User: The target is a DUF503 domain-containing protein from a Gammaproteobacteria bacterium.

Target sequence: MNTEELDQRREGARLIMDRCRRLARKFDVALKSVEWKENLEDEHSVFTLVVNIESDSAEIQLAESELRAYCAGKTTQGTDAKLESALNKRY

Starting binder sequence: DARERAFLEISQMNEKEVLKEIERQIAILKEYKRTGKATKQDLRDAKFIVAIIDDRIETAGFTDPEVLRLRDEMKRLFKELQ

This is the structural model for those sequences.
Amino acid sequence: MNTEELDQRREGARLIMDRCRRLARKFDVALKSVEWKENLEDEHSVFTLVVNIESDSAEIQLAESELRAYCAGKTTQGTDAKLESALNKRY
Amino acid sequence: DARERAFLEISQMNEKEVLKEIERQIAILKEYKRTGKATKQDLRDAKFIVAIIDDRIETAGFTDPEVLRLRDEMKRLFKELQ
């Protein structure tokens, strides 16, 4: 993986966390934290987003290519649906 | 599941489609207020739909004043039901 692709992965990961925080606010979910299980610099084909809510937690598995696509504004609806599903289980 | 399908469906709507969906939701919320017969599940479903419509408008950057006005009315009507 080249430096540009790694940068896209890191920025995509950041944007996904921000999106999770915004969706949690809209759903009135008491989000404690959101974090990546894996080191974003390591070579993984799948990354796990851990969504910690006051009473529980959820894990979302996202393909590495999904993170990079999110940075480019591509296929964001699929990722947003996974975020929604994790947060929605807390209603 | 139904909520995930609704989220995906609304997430793909253009501005005209969102306008029509807001009008439909307003009619539903007014009926709930008129009858007083919405169940707890009905209100949870409405809360979810209101939230994802609001999210779609924000993420898509819709600026039609009628869409924004009706979004605000829809949110107000839902608040009155809580």
């Amino acid at each position: 993986m080249n430096t540009e692709e790694l940068d896209q992965r890191r920025e995509g990961a950041r944007l996904i966390m921000d999106r999770c925080r915004r969706l949690a606010r809209k759903f009135d979910v008491a989000l404690k934290s959101v974090e990546w299980k894996e080191n974003l610099e390591d070579e993984h084909s799948v990354f796990t987003l851990v969504v910690n809510i006051e009473s529980d937690s959820a894990e979302i598995q996202l393909a590495e290519s999904e993170l990079r696509a999110y940075c480019a504004g591509k296929t964001t609806q699929g990722t947003d649906a996974k975020l929604e599903s994790a947060l929605n289980k807390r209603y | 599941d139904a909520r995930e399908r609704a989220f995906l469906e609304i997430s793909q709507m253009n501005e005209k489609e969102v306008l029509k969906e807001i009008e439909r939701q307003i009619a539903i919320l007014k009926e709930y207020k008129r009858t007083g017969k919405a169940t707890k599940q009905d209100l949870r479903d409405a809360k979810f739909i209101v939230a994802i419509i609001d999210d779609r408008i924000e993420t898509a950057g819709f600026t039609d004043p009628e869409v924004l006005r009706l979004r605000d009315e829809m949110k107000r009507l839902f608040k009155e039901l809580q």

Expert: All structures and changes in binding discussed here are computed predictions, with no laboratory measurement behind them.

User: What does D55E do to the starting binder?

Expert: Predicted binding is weaker. The edit lengthens an acidic side chain in the binder's third helix, but neither version settles into a reliable position on the target, so no contacts explain the difference. The starting design remains the reference.

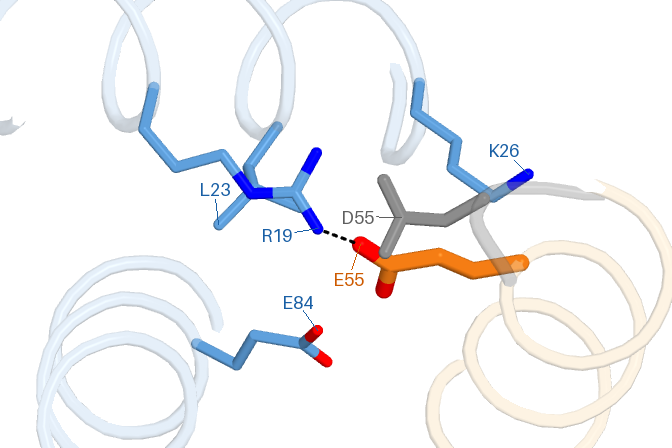
D55E, with the old side chain in gray, the new one in orange, and target residues R19, L23, K26 and E84 in blue. Throughout, dashed lines are the polar contacts of just the one model drawn; the text follows the consensus of the predictions, so the two can differ.

User: What about A51I, in the same helix?

Expert: This is a predicted gain. The binder now has a defined placement, with I51 lying against the target's K26 and F27. Isoleucine reaches farther than alanine, and probably supplies a nonpolar anchor against the phenylalanine ring and the hydrocarbon stem of the lysine. This mutant becomes the reference.

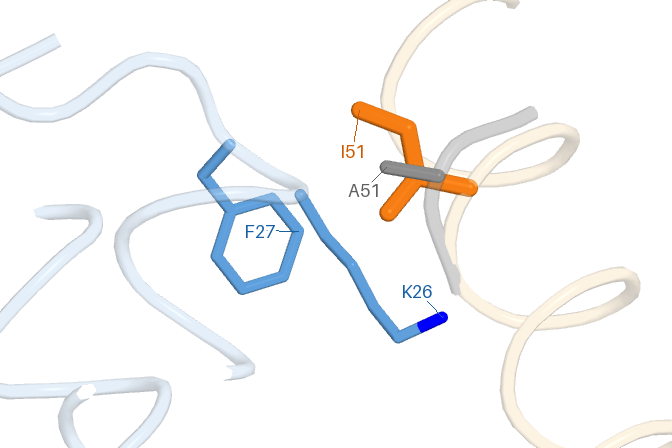
A51I beside target residues K26 and F27.

User: How does R3L fare on that reference?

Expert: It brings a large predicted loss. R3, in the binder's first helix, only grazes the target's E84, N88 and Y91, yet with leucine there the placement becomes uncertain. Such light contacts do not readily explain so big an effect.

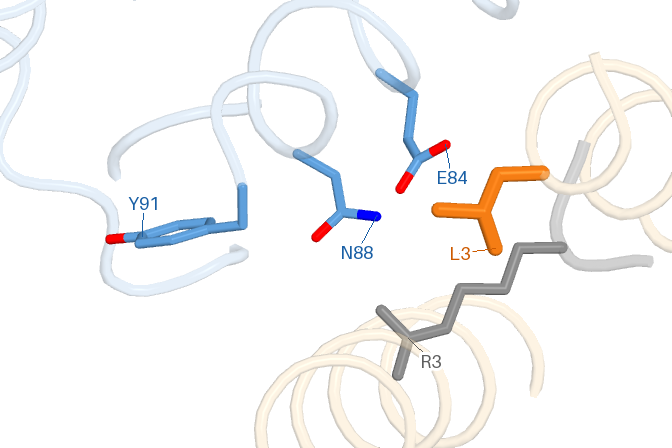
R3L with the target's E84, N88 and Y91.

User: And F7W?

Expert: Predicted binding is much weaker. The binder's F7, also in the first helix, rests on the target's D80, A81 and E84, and the mutant has no dependable docking position. Tryptophan's larger ring system may not fit where phenylalanine lies against the target helix.

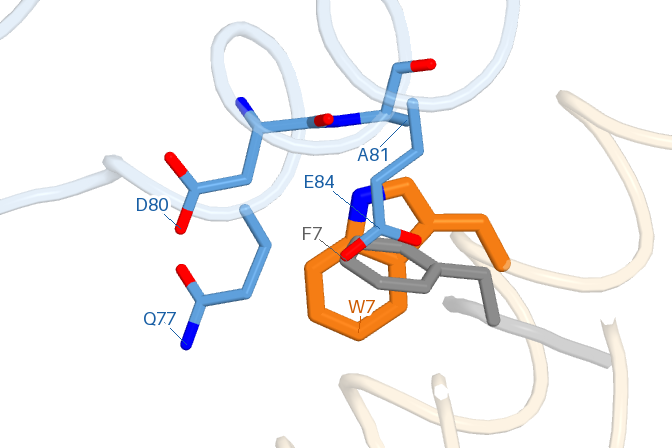
F7W near target residues Q77, D80, A81 and E84.

User: What happens with D55E now that I51 is present?

Expert: The result is a large predicted loss. In the reference, the binder's D55 forms salt bridges with the target's R19 and K26 and also leans on K26. With glutamate, no clear binding arrangement emerges. The charge is unchanged, so the extra length probably matters.

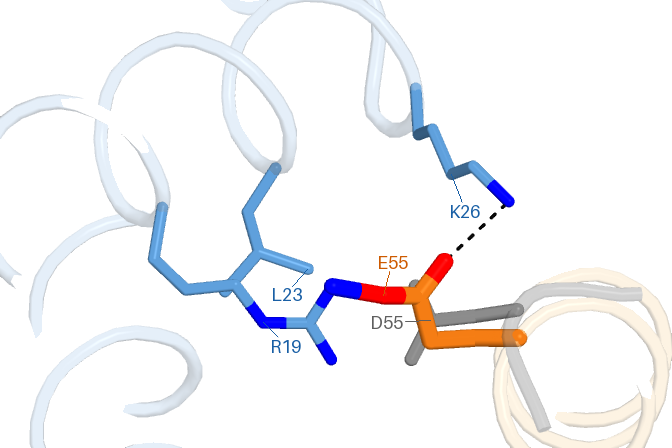
D55E with R19, L23 and K26 of the target.

User: What does L8F/I51L give?

Expert: Much weaker predicted binding. The binder's L8, in the first helix, sits against the target's Q77 and A81, while I51 covers K26 and F27. Both replacements are hydrophobic but differently shaped, and the complex is no longer well defined. Either edit could be responsible.

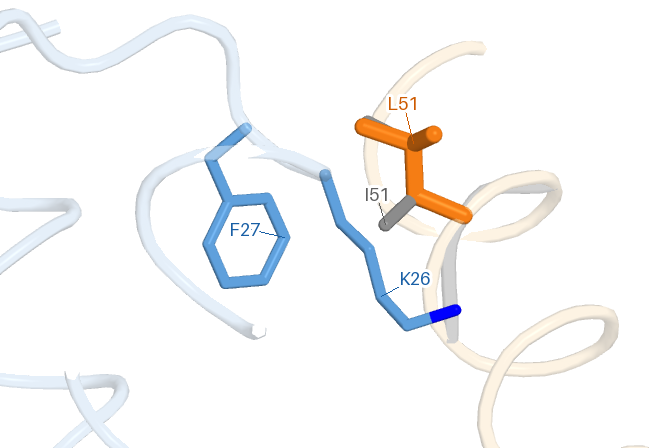
I51L overlaid on the reference pose, with target residues K26 and F27.

User: How about I52Y?

Expert: Predicted binding falls sharply. The binder's I52, in the third helix, touches the target's F27, and tyrosine leaves the binder without a steady placement. A broad, rigid ring may be hard to accommodate there.

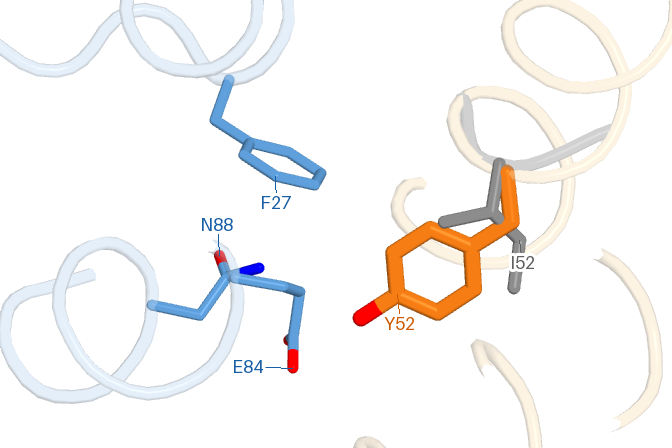
I52Y overlaid on the reference pose, with the target's F27, E84 and N88.

User: What is the effect of F7L/E58L?

Expert: The pair produces a large predicted loss. F7L removes the ring resting on the target's D80, A81 and E84. E58L, in the third helix, removes the charge that forms a salt bridge with the target's K26. The docking becomes unreliable, and the two effects cannot be separated.

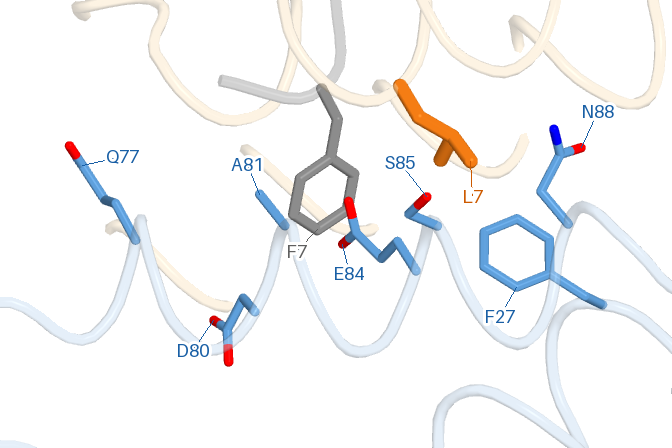
F7L among target residues F27, Q77, D80, A81, E84, S85 and N88.

User: And R3Q/I51F?

Expert: Binding is predicted to be far weaker, with no settled arrangement. Glutamine takes away the charge of the binder's R3, which brushes the target's E84, N88 and Y91. Phenylalanine puts a ring where I51 meets the target's K26 and F27. Crowding is plausible, but neither edit is isolated.

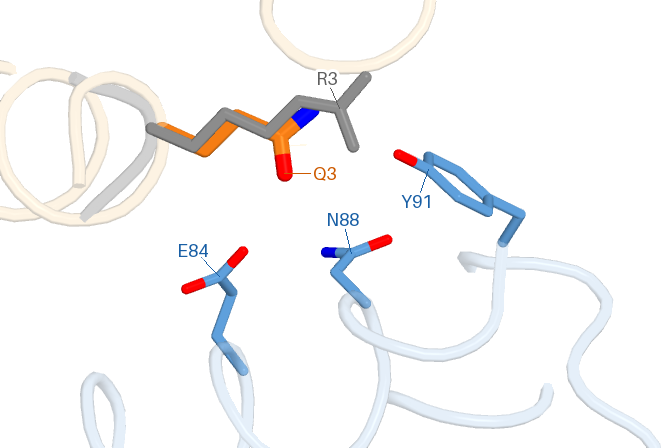
R3Q overlaid on the reference pose, with the target's E84, N88 and Y91.

User: What comes of F48E/I51V?

Expert: A large predicted loss, and an uncertain placement. The binder's F48, in the third helix, lies against the target's F27 and E84. Glutamate would replace that ring with a negative charge near another acid, while valine shortens the side chain meeting the target's K26 and F27. Both could erode the nonpolar contact.

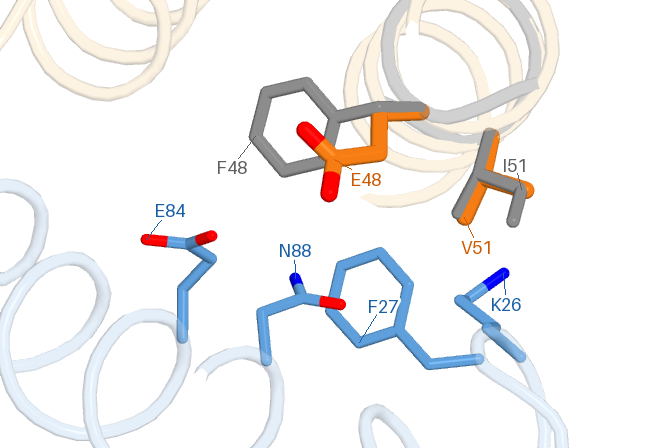
F48E/I51V overlaid on the reference pose, with target residues K26, F27, E84 and N88.

User: How does I51Y/D55E compare?

Expert: Predicted binding is much weaker than for the reference. The edits alter both I51's fit against the target's K26 and F27 and D55's salt bridges to its R19 and K26, and the position becomes unclear. D55E alone already causes a large predicted loss, so this says little about tyrosine.

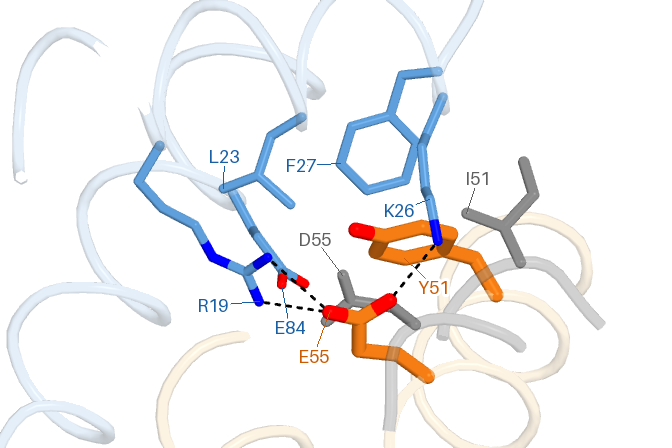
I51Y/D55E with the target's R19, L23, K26, F27 and E84.

User: What about L8R/D55Q?

Expert: This mutant shows a large predicted loss and no reliable docking. Arginine adds a charge where the binder's L8 meets the target's Q77 and A81. Glutamine can hydrogen bond, but cannot keep D55's salt bridges to the target's R19 and K26. Either change might be costly.

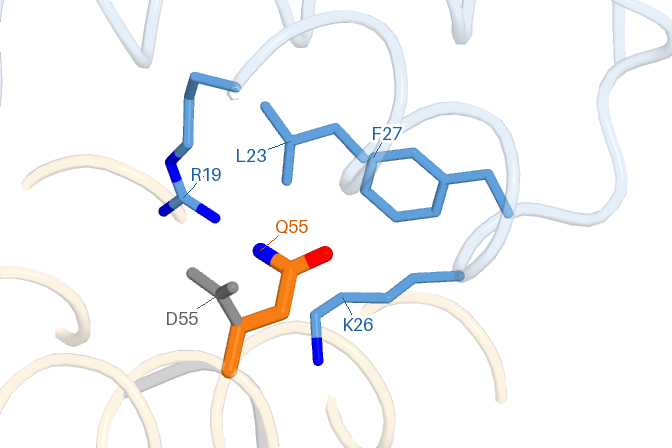
D55Q overlaid on the reference pose, with target residues R19, L23, K26 and F27.

User: And Q12N/D55Q?

Expert: Predicted binding again drops steeply, and the complex is poorly defined. The binder's Q12, in the first helix, only skims the target's Q77, so shortening it looks the milder edit. Losing D55's salt bridges is the likelier cause, since both mutants with D55Q fare poorly, though that edit never appears alone.

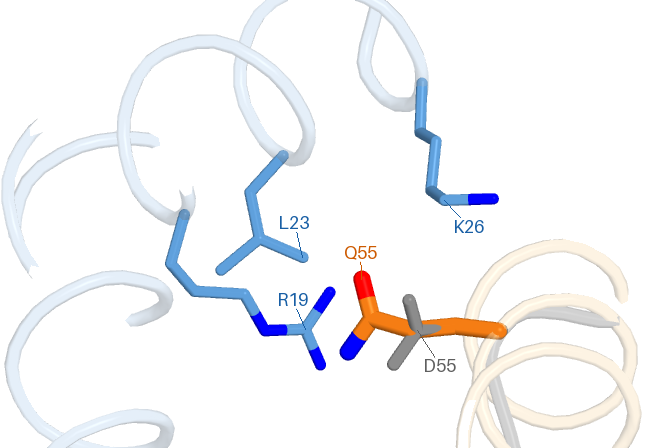
D55Q overlaid on the reference pose, with the target's R19, L23 and K26.

User: What does I52K/A60M do?

Expert: It gives a large predicted gain. Like I52, the binder's K52 touches the target's F27, but it also lies along the target's E84 and forms a salt bridge with it. Lysine's flexible hydrocarbon stem and positive tip seem suited to an aromatic residue beside an acid. Position 60, in the third helix, makes no lasting target contact with either side chain, although an indirect effect of methionine cannot be excluded.

The binder also shifts. Its D1 gains a hydrogen bond to the target's S85, E4 meets K82, and F7 meets S85. In exchange, its F7 leaves the target's D80, L8 leaves A81, and K47 loses a salt bridge to D28. Both edits are carried into the new reference.

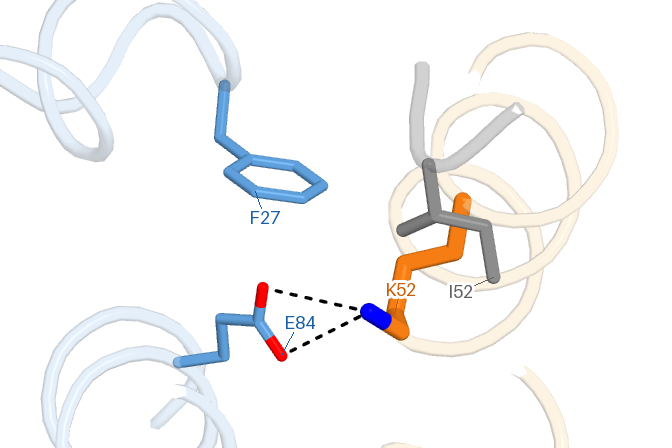
I52K beside target residues F27 and E84.

User: How does I51D fare from there?

Expert: Predicted binding is far weaker. The binder's I51 still rests on the target's K26 and F27, and aspartate leaves no trustworthy placement. Although an acid could in principle pair with the lysine, this position appears to need nonpolar surface instead.

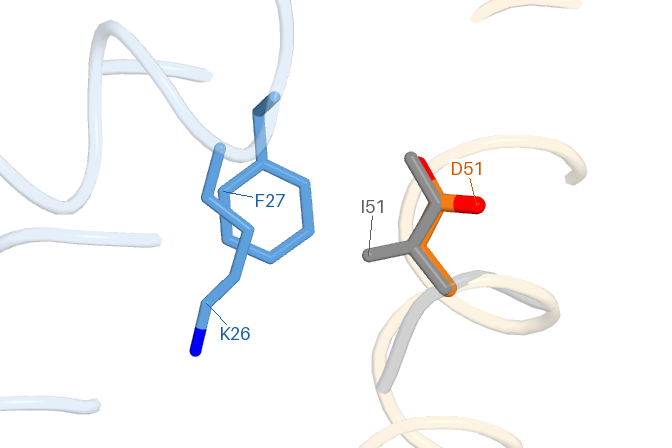
I51D overlaid on the reference pose, with the target's K26 and F27.

User: What about R3L/L8W?

Expert: Predicted binding is stronger. The binder's L3 rests on the target's N88, as R3 does in the shifted pose. L8 sits against the target's Q77, whereas W8 lightly brushes Q77, G78 and A81. Elsewhere, the binder's Q41 gains a hydrogen bond to the target's N88 and D55 settles against K26, while its F7 loses contact with N88 and K52 with F27.

These small rearrangements do not single out either edit. R3L alone is a large predicted loss on the earlier reference, so its effect may depend on the pose or on W8. This mutant becomes the reference.

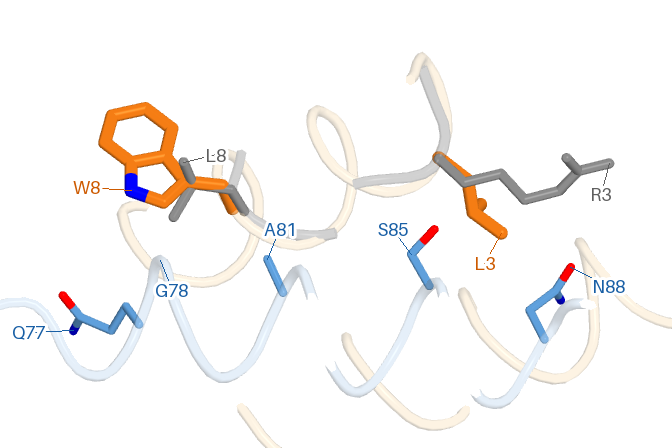
R3L/L8W with target residues Q77, G78, A81, S85 and N88.

User: And T35S/T63S?

Expert: Predicted binding is essentially unchanged. The binder's T35, in the second helix, and T63, in a loop, have no steady contact with the target, and neither do the serines. The hydrogen bond from the binder's Q12 to the target's Q77 disappears at no evident cost. The reference stays as it is.

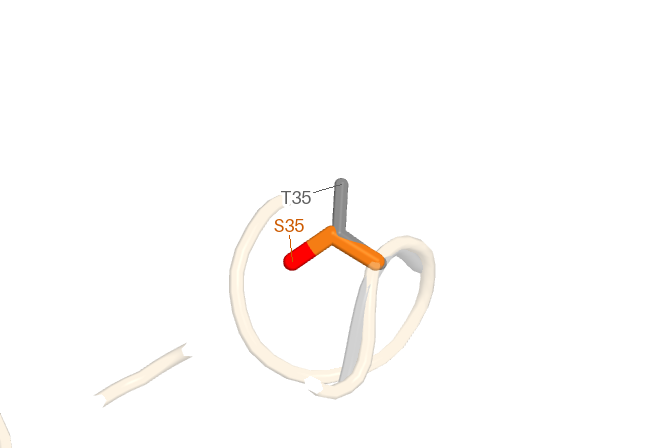
T35S, with no target residue close enough to be drawn.

User: Which design is best overall?

Expert: The one carrying R3L/L8W/A51I/I52K/A60M. Its predicted binding is much stronger than that of the starting design, and its modelled interface is well defined.

Final binder sequence: DALERAFWEISQMNEKEVLKEIERQIAILKEYKRTGKATKQDLRDAKFIVIKIDDRIETMGFTDPEVLRLRDEMKRLFKELQ

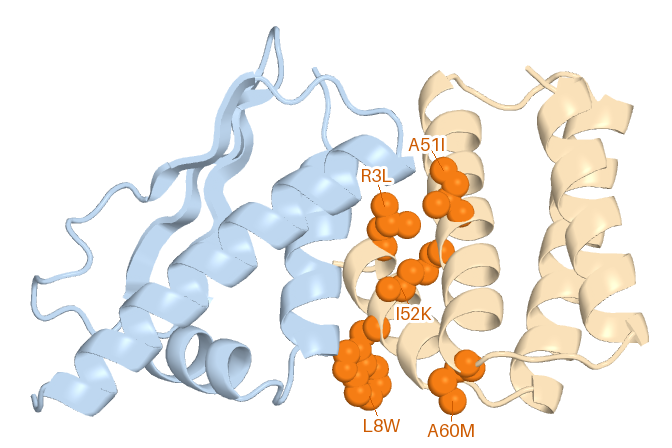
The final complex, with the target in pale blue, the binder in pale orange, and side chains that differ from the start as orange spheres.

User: What does this target want from a binder?

Expert: The predictions favor nonpolar contact around the target's F27, bordered by matching charges. In the binder's third helix, isoleucine at 51 covers the target's K26 and F27, and phenylalanine at 48 lies against F27, V29, L87 and N88. Aspartate at 55 pairs with the target's K26, and lysine at 52, introduced together with M60, pairs with E84. The binder's Q41, R44 and D45 add hydrogen bonds around the target's N88, and K47 bonds to the backbone of F27, though no mutant tests those positions.

In the first helix, phenylalanine is favored at 7, against the target's A81, E84 and S85. The binder's D1, L3, E4, S11 and Q12 extend the contact along the target helix from Q77 to N88, and the choices at 3 and 8 appear to depend on context.

The clearest things to avoid in the binder are alanine or aspartate at 51, tyrosine at 52, glutamate at 55 and tryptophan at 7. Other replacements at 51, and the loss of F7, F48, E58 or the charge at 55, are disfavored only in paired edits, so that evidence is less certain.